The target is an ArnR1-like winged helix-turn-helix domain-containing protein from a Thorarchaeota archaeon.

Target sequence: MSEKEKLYKAIERAGLGDGLIGRSHGLILEALTTGDFCKSEIFDKVKGKNYLTAPQQVIRATDQLVEIGAVKAVGKRKTEYAEIGEEEEVYSITDRGRILLEDLRAKFSTFER

Starting minibinder: SKIKELIKQIKEKAKELKKKAYEKHKNDKDWKRNAKGEEEEFLSQEPFEIDPDNPSKKEVEDLIQDFQEFAKANGLTKEFEEIKKLLEELLKA

Folding the sequences together gives this model.
């Protein structure tokens, strides 16, 4: 089974078909092509690029991308957003995520609004 | 005009949706950590930009998808239905 077939089966299994993977997911995936980041850092990179991109949307969309295998957790680190003694999970784009990003770029001329 | 009035109504409903999303999640641990200092800006932003005189079919379709995604992520699918009806009316205008 190809990675693309695995991706779309995972999307259907997660109930994310019918366009529920959209511009916010594209922004997150693009941010993760530049490095591995926690959710707070991802939000900081994507805020202001789409008027509906809120912190909770980034949180939920990142979790959705993990569920379908487009993004994976790769460690933890302290960040400027974490409370003293807390660490945030760090995320990395996967090969499946790069396939999804390519498909989203074909669907949308831009993720920014 | 009818188009401008529809856009005004859609923007008002979209502001309400953003406020409901904030109110629903404002006490969540994840929201506080990731949204510290961002809530006033989030609530004060225009909910979208669109050509007020002659919005394209693609612009309206993109808004429907963007709001559907936002509503699903925030558990506000029921609240989105009113906005969806207005956007569909705008699509026909």
């Amino acid at each position: 089974m190809s990675e693309k077939e695995k991706l779309y089966k995972a999307i259907e299994r997660a109930g994310l078909g019918d366009g529920l993977i959209g511009r916010s997911h594209g922004l997150i995936l693009e941010a993760l092509t530049t490095g591995d980041f926690c959710k707070s850092e991802i939000f900081d990179k994507v805020k202001g690029k789409n008027y509906l991109t809120a912190p909770q949307q980034v949180i939920r969309a990142t979790d959705q991308l993990v569920e379908i295998g487009a993004v994976k957790a790769v460690g933890k680190r302290k960040t400027e957003y974490a409370e003293i003694g807390e660490e945030e999970e760090v995320y990395s784009i996967t090969d499946r995520g790069r396939i999804l990003l390519e498909d989203l770029r074909a669907k949308f001329s831009t993720f920014e609004r | 005009s009818k188009i401008k009035e529809l856009i005004k109504q859609i923007k008002e409903k979209a502001k309400e949706l953003k406020k409901k999303a904030y109110e629903k999640h404002k006490n969540d641990k994840d929201w506080k950590r990731n949204a510290k200092g961002e809530e006033e800006e989030f609530l004060s932003q225009e909910p979208f930009e669109i050509d007020p005189d002659n919005p394209s079919k693609k612009e309206v379709e993109d808004l429907i998808q963007d709001f559907q995604e936002f509503a699903k992520a925030n558990g506000l699918t029921k609240e989105f239905e009113e906005i969806k009806k207005l956007l569909e009316e705008l699509l026909k205008a």

All structures here are computed, and the effects on binding are estimates that no experiment has checked.

Problem: What does E16K do in the binder's first helix?

Solution: It is predicted to be harmless. Neither side chain makes steady contact with the target, which probably explains why reversing the charge matters little. The starting design stays.

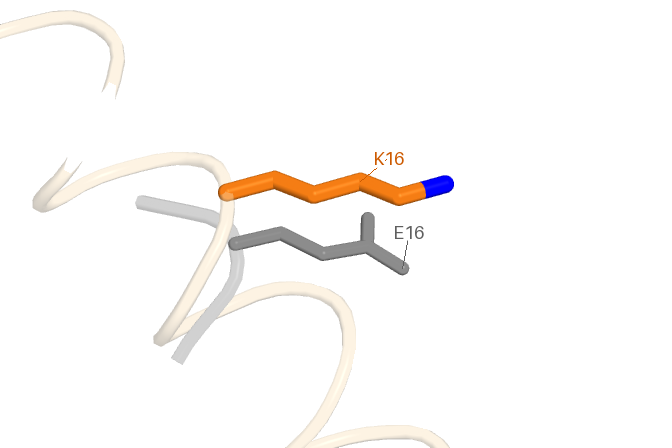
E16K, with the old side chain gray and the new one orange; target residues would be blue, but none is close enough to draw. In every panel, a dashed line is a polar contact in that particular model; the text follows the consensus of the predictions, so the two can differ.

Problem: How does Q65N fare in the fourth helix?

Solution: Predicted binding is essentially unchanged. Q65 only grazes target F108, so the shorter asparagine, with no steady contact, has little to lose. The change is not kept.

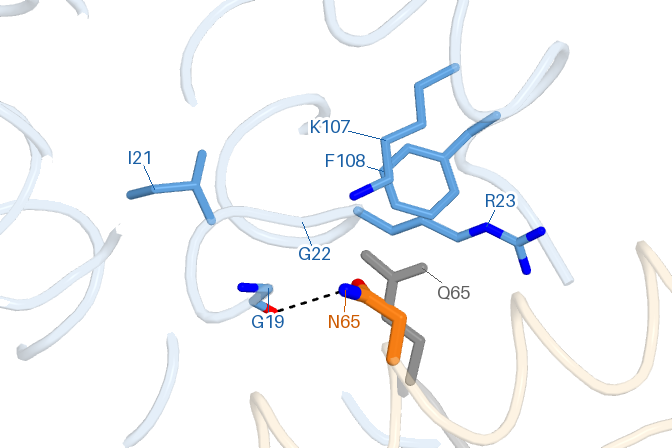
Q65N with target residues including R23, K107 and F108.

Problem: What follows from F48S, in a binder loop?

Solution: The change is predicted to be tolerated. Serine gives up a marginal contact with target Y51, while binder K18 and Q45 come to rest against that tyrosine, perhaps compensating. F48 stays.

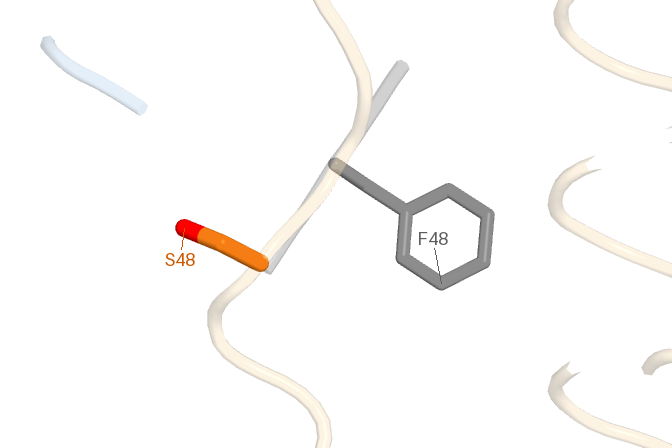
F48S, with the old binder overlaid on the new pose and no target residue near enough to show.

Problem: D66E lengthens an acidic side chain in the fourth helix. What happens?

Solution: It is predicted to impair binding. D66 forms salt bridges with target R23 and R113, whereas the mutant cannot be confidently placed on the target. Since the charge is the same, reach may matter here. D66 stays.

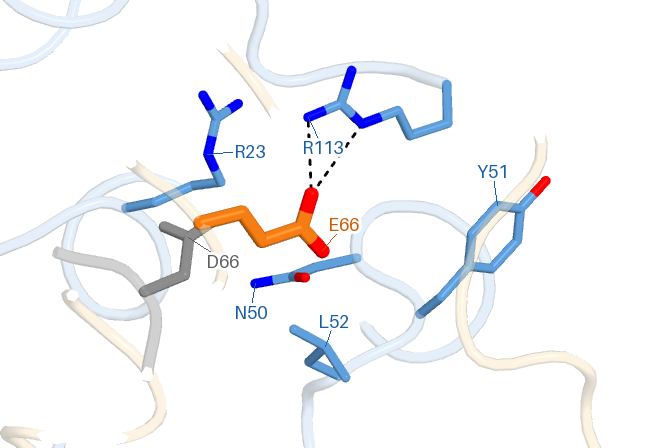
D66E with target residues including R23 and R113.

Problem: What about E59Q, in the same helix?

Solution: The predicted effect is neutral. Neither residue steadily touches the target. Binder E69 gains a hydrogen bond to the backbone of target R23, without evident benefit, and the starting design stands.

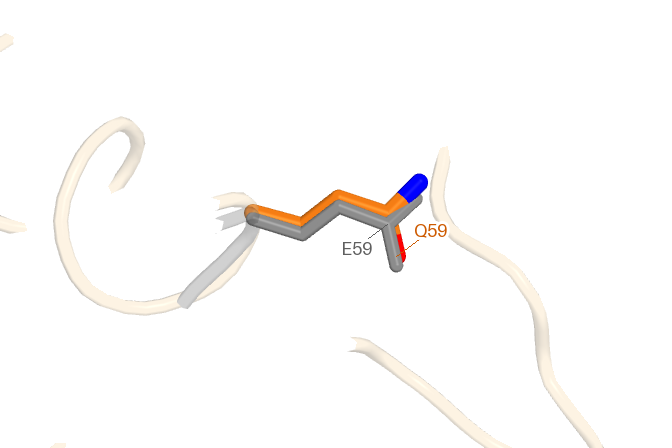
E59Q, with the old binder overlaid on the new pose and no target residue within drawing range.

Problem: What does A35L do in the second helix?

Solution: It is predicted to boost binding. Alanine contacts target P55, and leucine also reaches target F43, plausibly covering more of this nonpolar patch. Binder N34 now meets both residues too, while E38 leaves F43. This mutant becomes the best design so far.

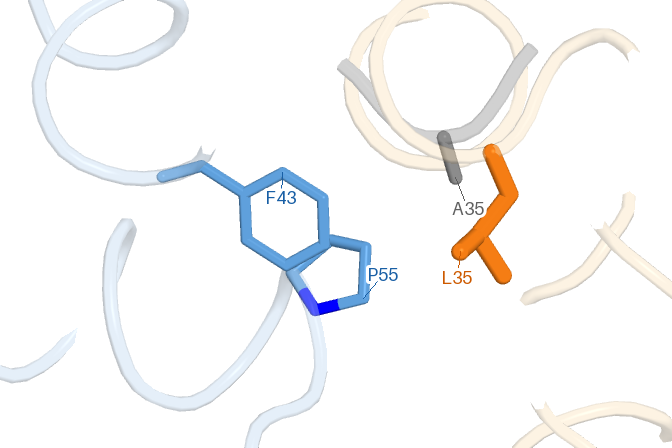
A35L with target F43 and P55.

Problem: With L35 in place, how does R33D fare in that helix?

Solution: The mutant is predicted to bind more weakly. R33 lies against target Y81 and E88 and forms a salt bridge with the latter. Aspartate, short and negative, holds no steady contact, and binder K29 loses its salt bridge to target E86. This acidic patch seems to prefer a positive partner, so R33 stays.

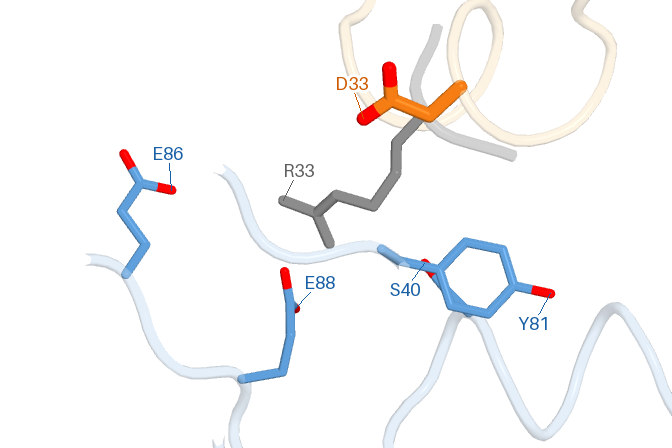
R33D with target S40, Y81, E86 and E88.

Problem: E38Q removes a charge from the loop after the second helix. What is the result?

Solution: It is predicted to be advantageous. Oddly, a salt bridge with target K47 gives way to a faint touch, so the local contacts do not explain the gain. New contacts elsewhere may contribute, including binder R33 with target S40 and binder E69 with target Q57, though others are lost. Q38 joins L35 in the best design so far.

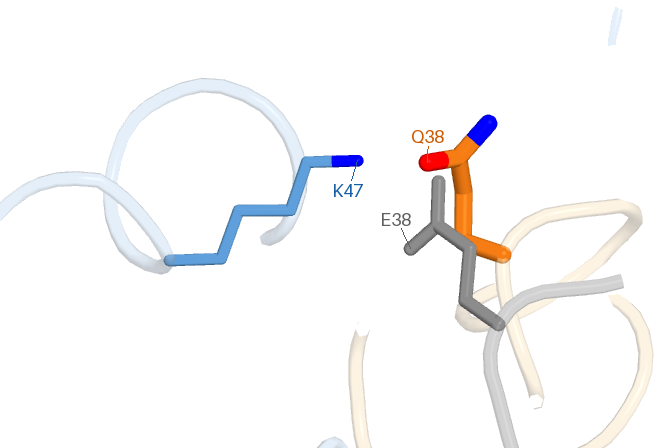
E38Q with target K47.

Problem: What does R33E do to this design?

Solution: It is predicted to be very damaging. R33 here contacts target S40, Y81 and A82 and forms salt bridges with E86 and E88. Glutamate keeps none of this, and binder K29 again lets go of target E86. Both acids fare poorly, suggesting that extra length cannot offset a negative charge. R33 stays.

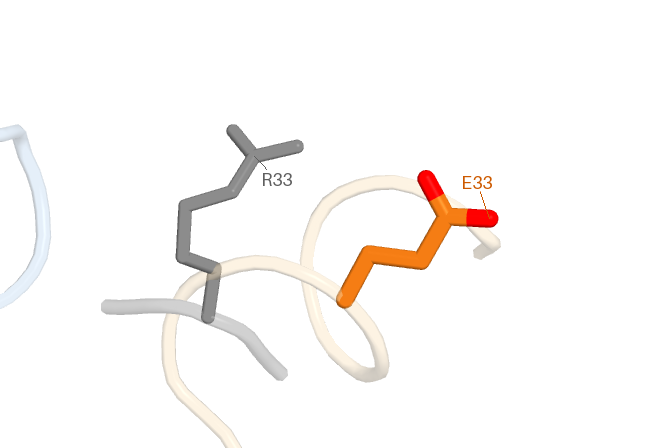
R33E, with the old binder overlaid on the new pose and no target residue close enough to appear.

Problem: How does F70R play out in the fourth helix?

Solution: Predicted binding diminishes sharply. F70 nestles against target L52, T53, A54 and Q57, while the mutant yields no reliable bound arrangement. A charged group probably suits this largely nonpolar surface badly. F70 stays.

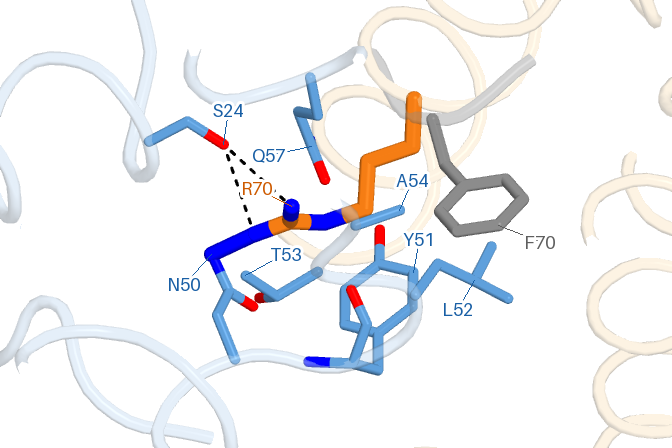
F70R with target residues including L52, T53, A54 and Q57.

Problem: And F42Q, in the third helix?

Solution: The mutant is predicted to bind far more weakly. F42 rests on target A54, whereas glutamine merely brushes target K47, Y51 and T53. Binder K18 also leaves target L52. A polar amide seems a poor substitute for the ring's hydrophobic cover, and F42 stays.

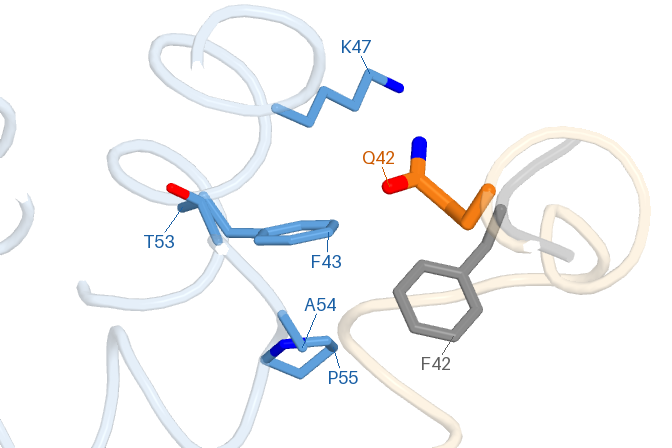
F42Q with target residues including K47, T53 and A54.

Problem: What comes of D30A, in the second helix?

Solution: It is predicted to be tolerated. D30 leans on target I59, and alanine only skims I59 and P55. The carboxylate has no salt bridge with the target to lose, which may be why it is dispensable. The change is not kept.

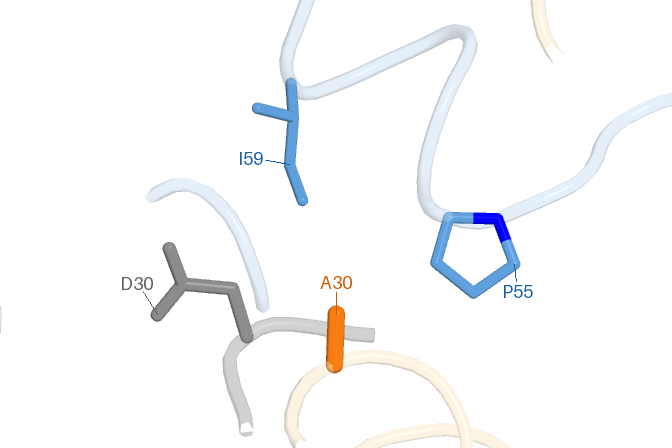
D30A with target P55 and I59.

Problem: Back in the loop, what does F48M do?

Solution: It is predicted to be harmful. Methionine keeps phenylalanine's contact with target Y51 and adds L52 and R113, so touching more is not necessarily better. Binder K18 loses target L52, among other shifts, but the contacts offer no clear cause, especially as serine was tolerated in the starting design. F48 stays.

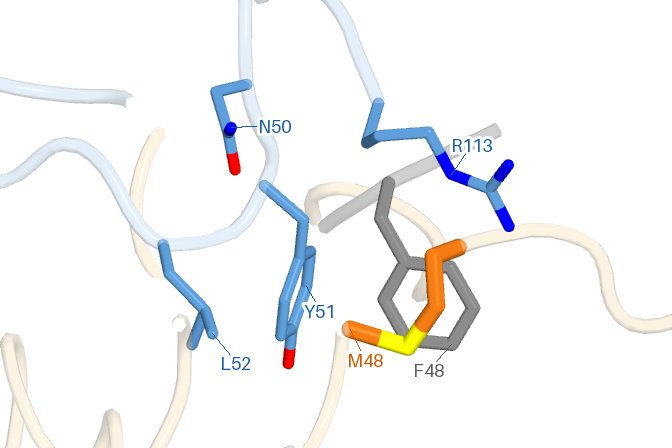
F48M with target N50, Y51, L52 and R113.

Problem: What happens with L35Y, in the second helix?

Solution: The change is predicted to impair binding severely. Tyrosine touches target F43 and P55 just as leucine does, but binder R33 loses its packing against target S40 and E88. The larger ring may push the helix out of position, implying an intermediate size is best. L35 stays.

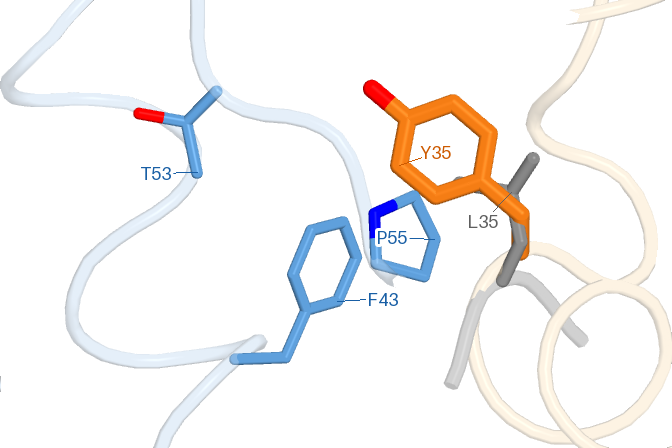
L35Y with target F43, T53 and P55.

Problem: F70Y adds a hydroxyl to a ring in the fourth helix. What follows?

Solution: It is predicted to be highly damaging. Tyrosine keeps target A54 and Q57 but loses L52 and T53, and the backbone hydrogen bond between binder P47 and target L52 disappears. The site may have no room for a polar tip. F70 stays.

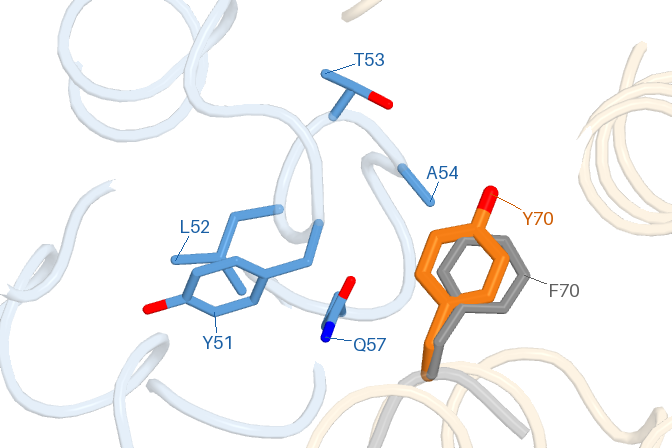
F70Y with target Y51, L52, T53, A54 and Q57.

Problem: How does N34I fare in the second helix?

Solution: The mutant is predicted to bind more tightly. Isoleucine retains asparagine's contacts with target S40, F43 and P55 and adds I59, a mostly hydrophobic setting that likely favors a nonpolar side chain. Hydrogen bonds also appear from binder W31 to target Q56 and from binder Q38 to target D44. I34 joins L35 and Q38 in the best design so far.

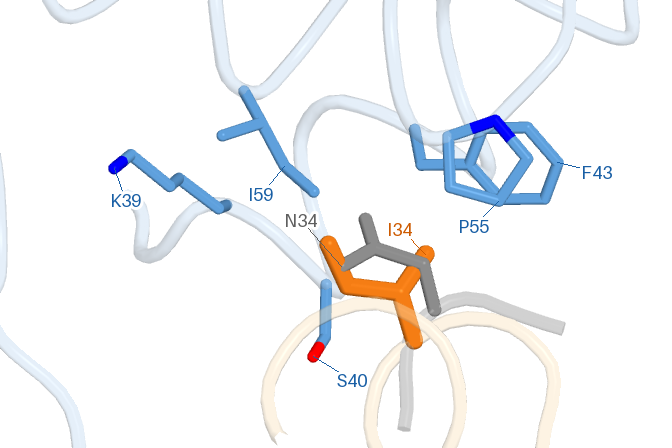
N34I with target K39, S40, F43, P55 and I59.

Problem: What does F70A do in the fourth helix of this design?

Solution: It is predicted to diminish binding. Where phenylalanine sits against target L52, A54 and Q57, alanine scarcely reaches L52 and Q57. Binder K58 also ends up near target R23, a like charge. With arginine and tyrosine also faring poorly, the site appears to want bulk without polarity. F70 stays.

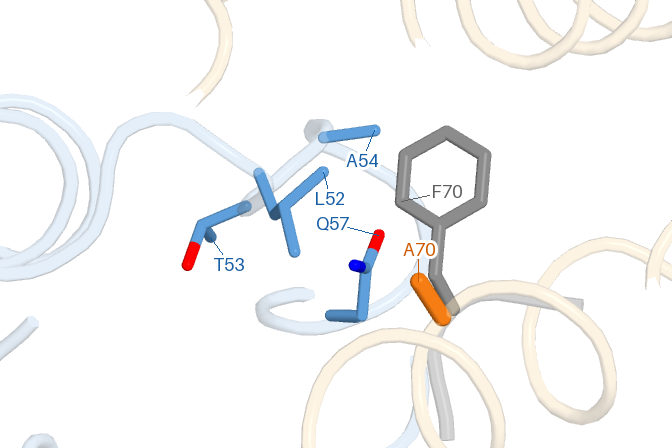
F70A with target L52, T53, A54 and Q57.

The best design overall carries N34I, A35L and E38Q, and is predicted to bind much more tightly than the start, with a confidently modeled interface.

Final sequence: SKIKELIKQIKEKAKELKKKAYEKHKNDKDWKRILKGQEEEFLSQEPFEIDPDNPSKKEVEDLIQDFQEFAKANGLTKEFEEIKKLLEELLKA

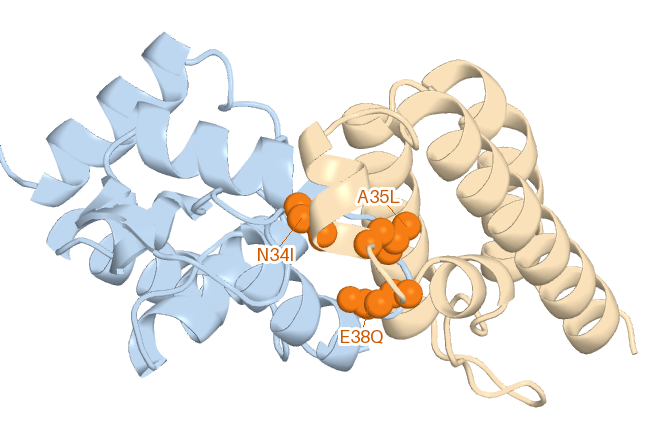
The final complex, with the target pale blue, the binder pale orange and the side chains that differ from the start as orange spheres.

What does this target want from a binder? The predictions favor medium-sized aliphatic side chains at binder positions 34 and 35, covering target F43, P55 and I59, and phenylalanines at 42 and 70, against the stretch from target L52 to Q57. Binder W31 and F67 also line that stretch, though neither was varied.

Around this core, the predictions favor arginine at binder 33 for target E86 and E88, and aspartate at 66 for target R23 and R113. At 38 they prefer glutamine, which in the final model forms hydrogen bonds with target D44 and K47. Binder positions 16, 30, 59 and 65 each tolerate the change tried.

The models argue against acids at 33, tyrosine at 35, glutamine at 42, methionine at 48, a longer acid at 66, and a charged, hydroxyl-bearing or much smaller side chain at 70.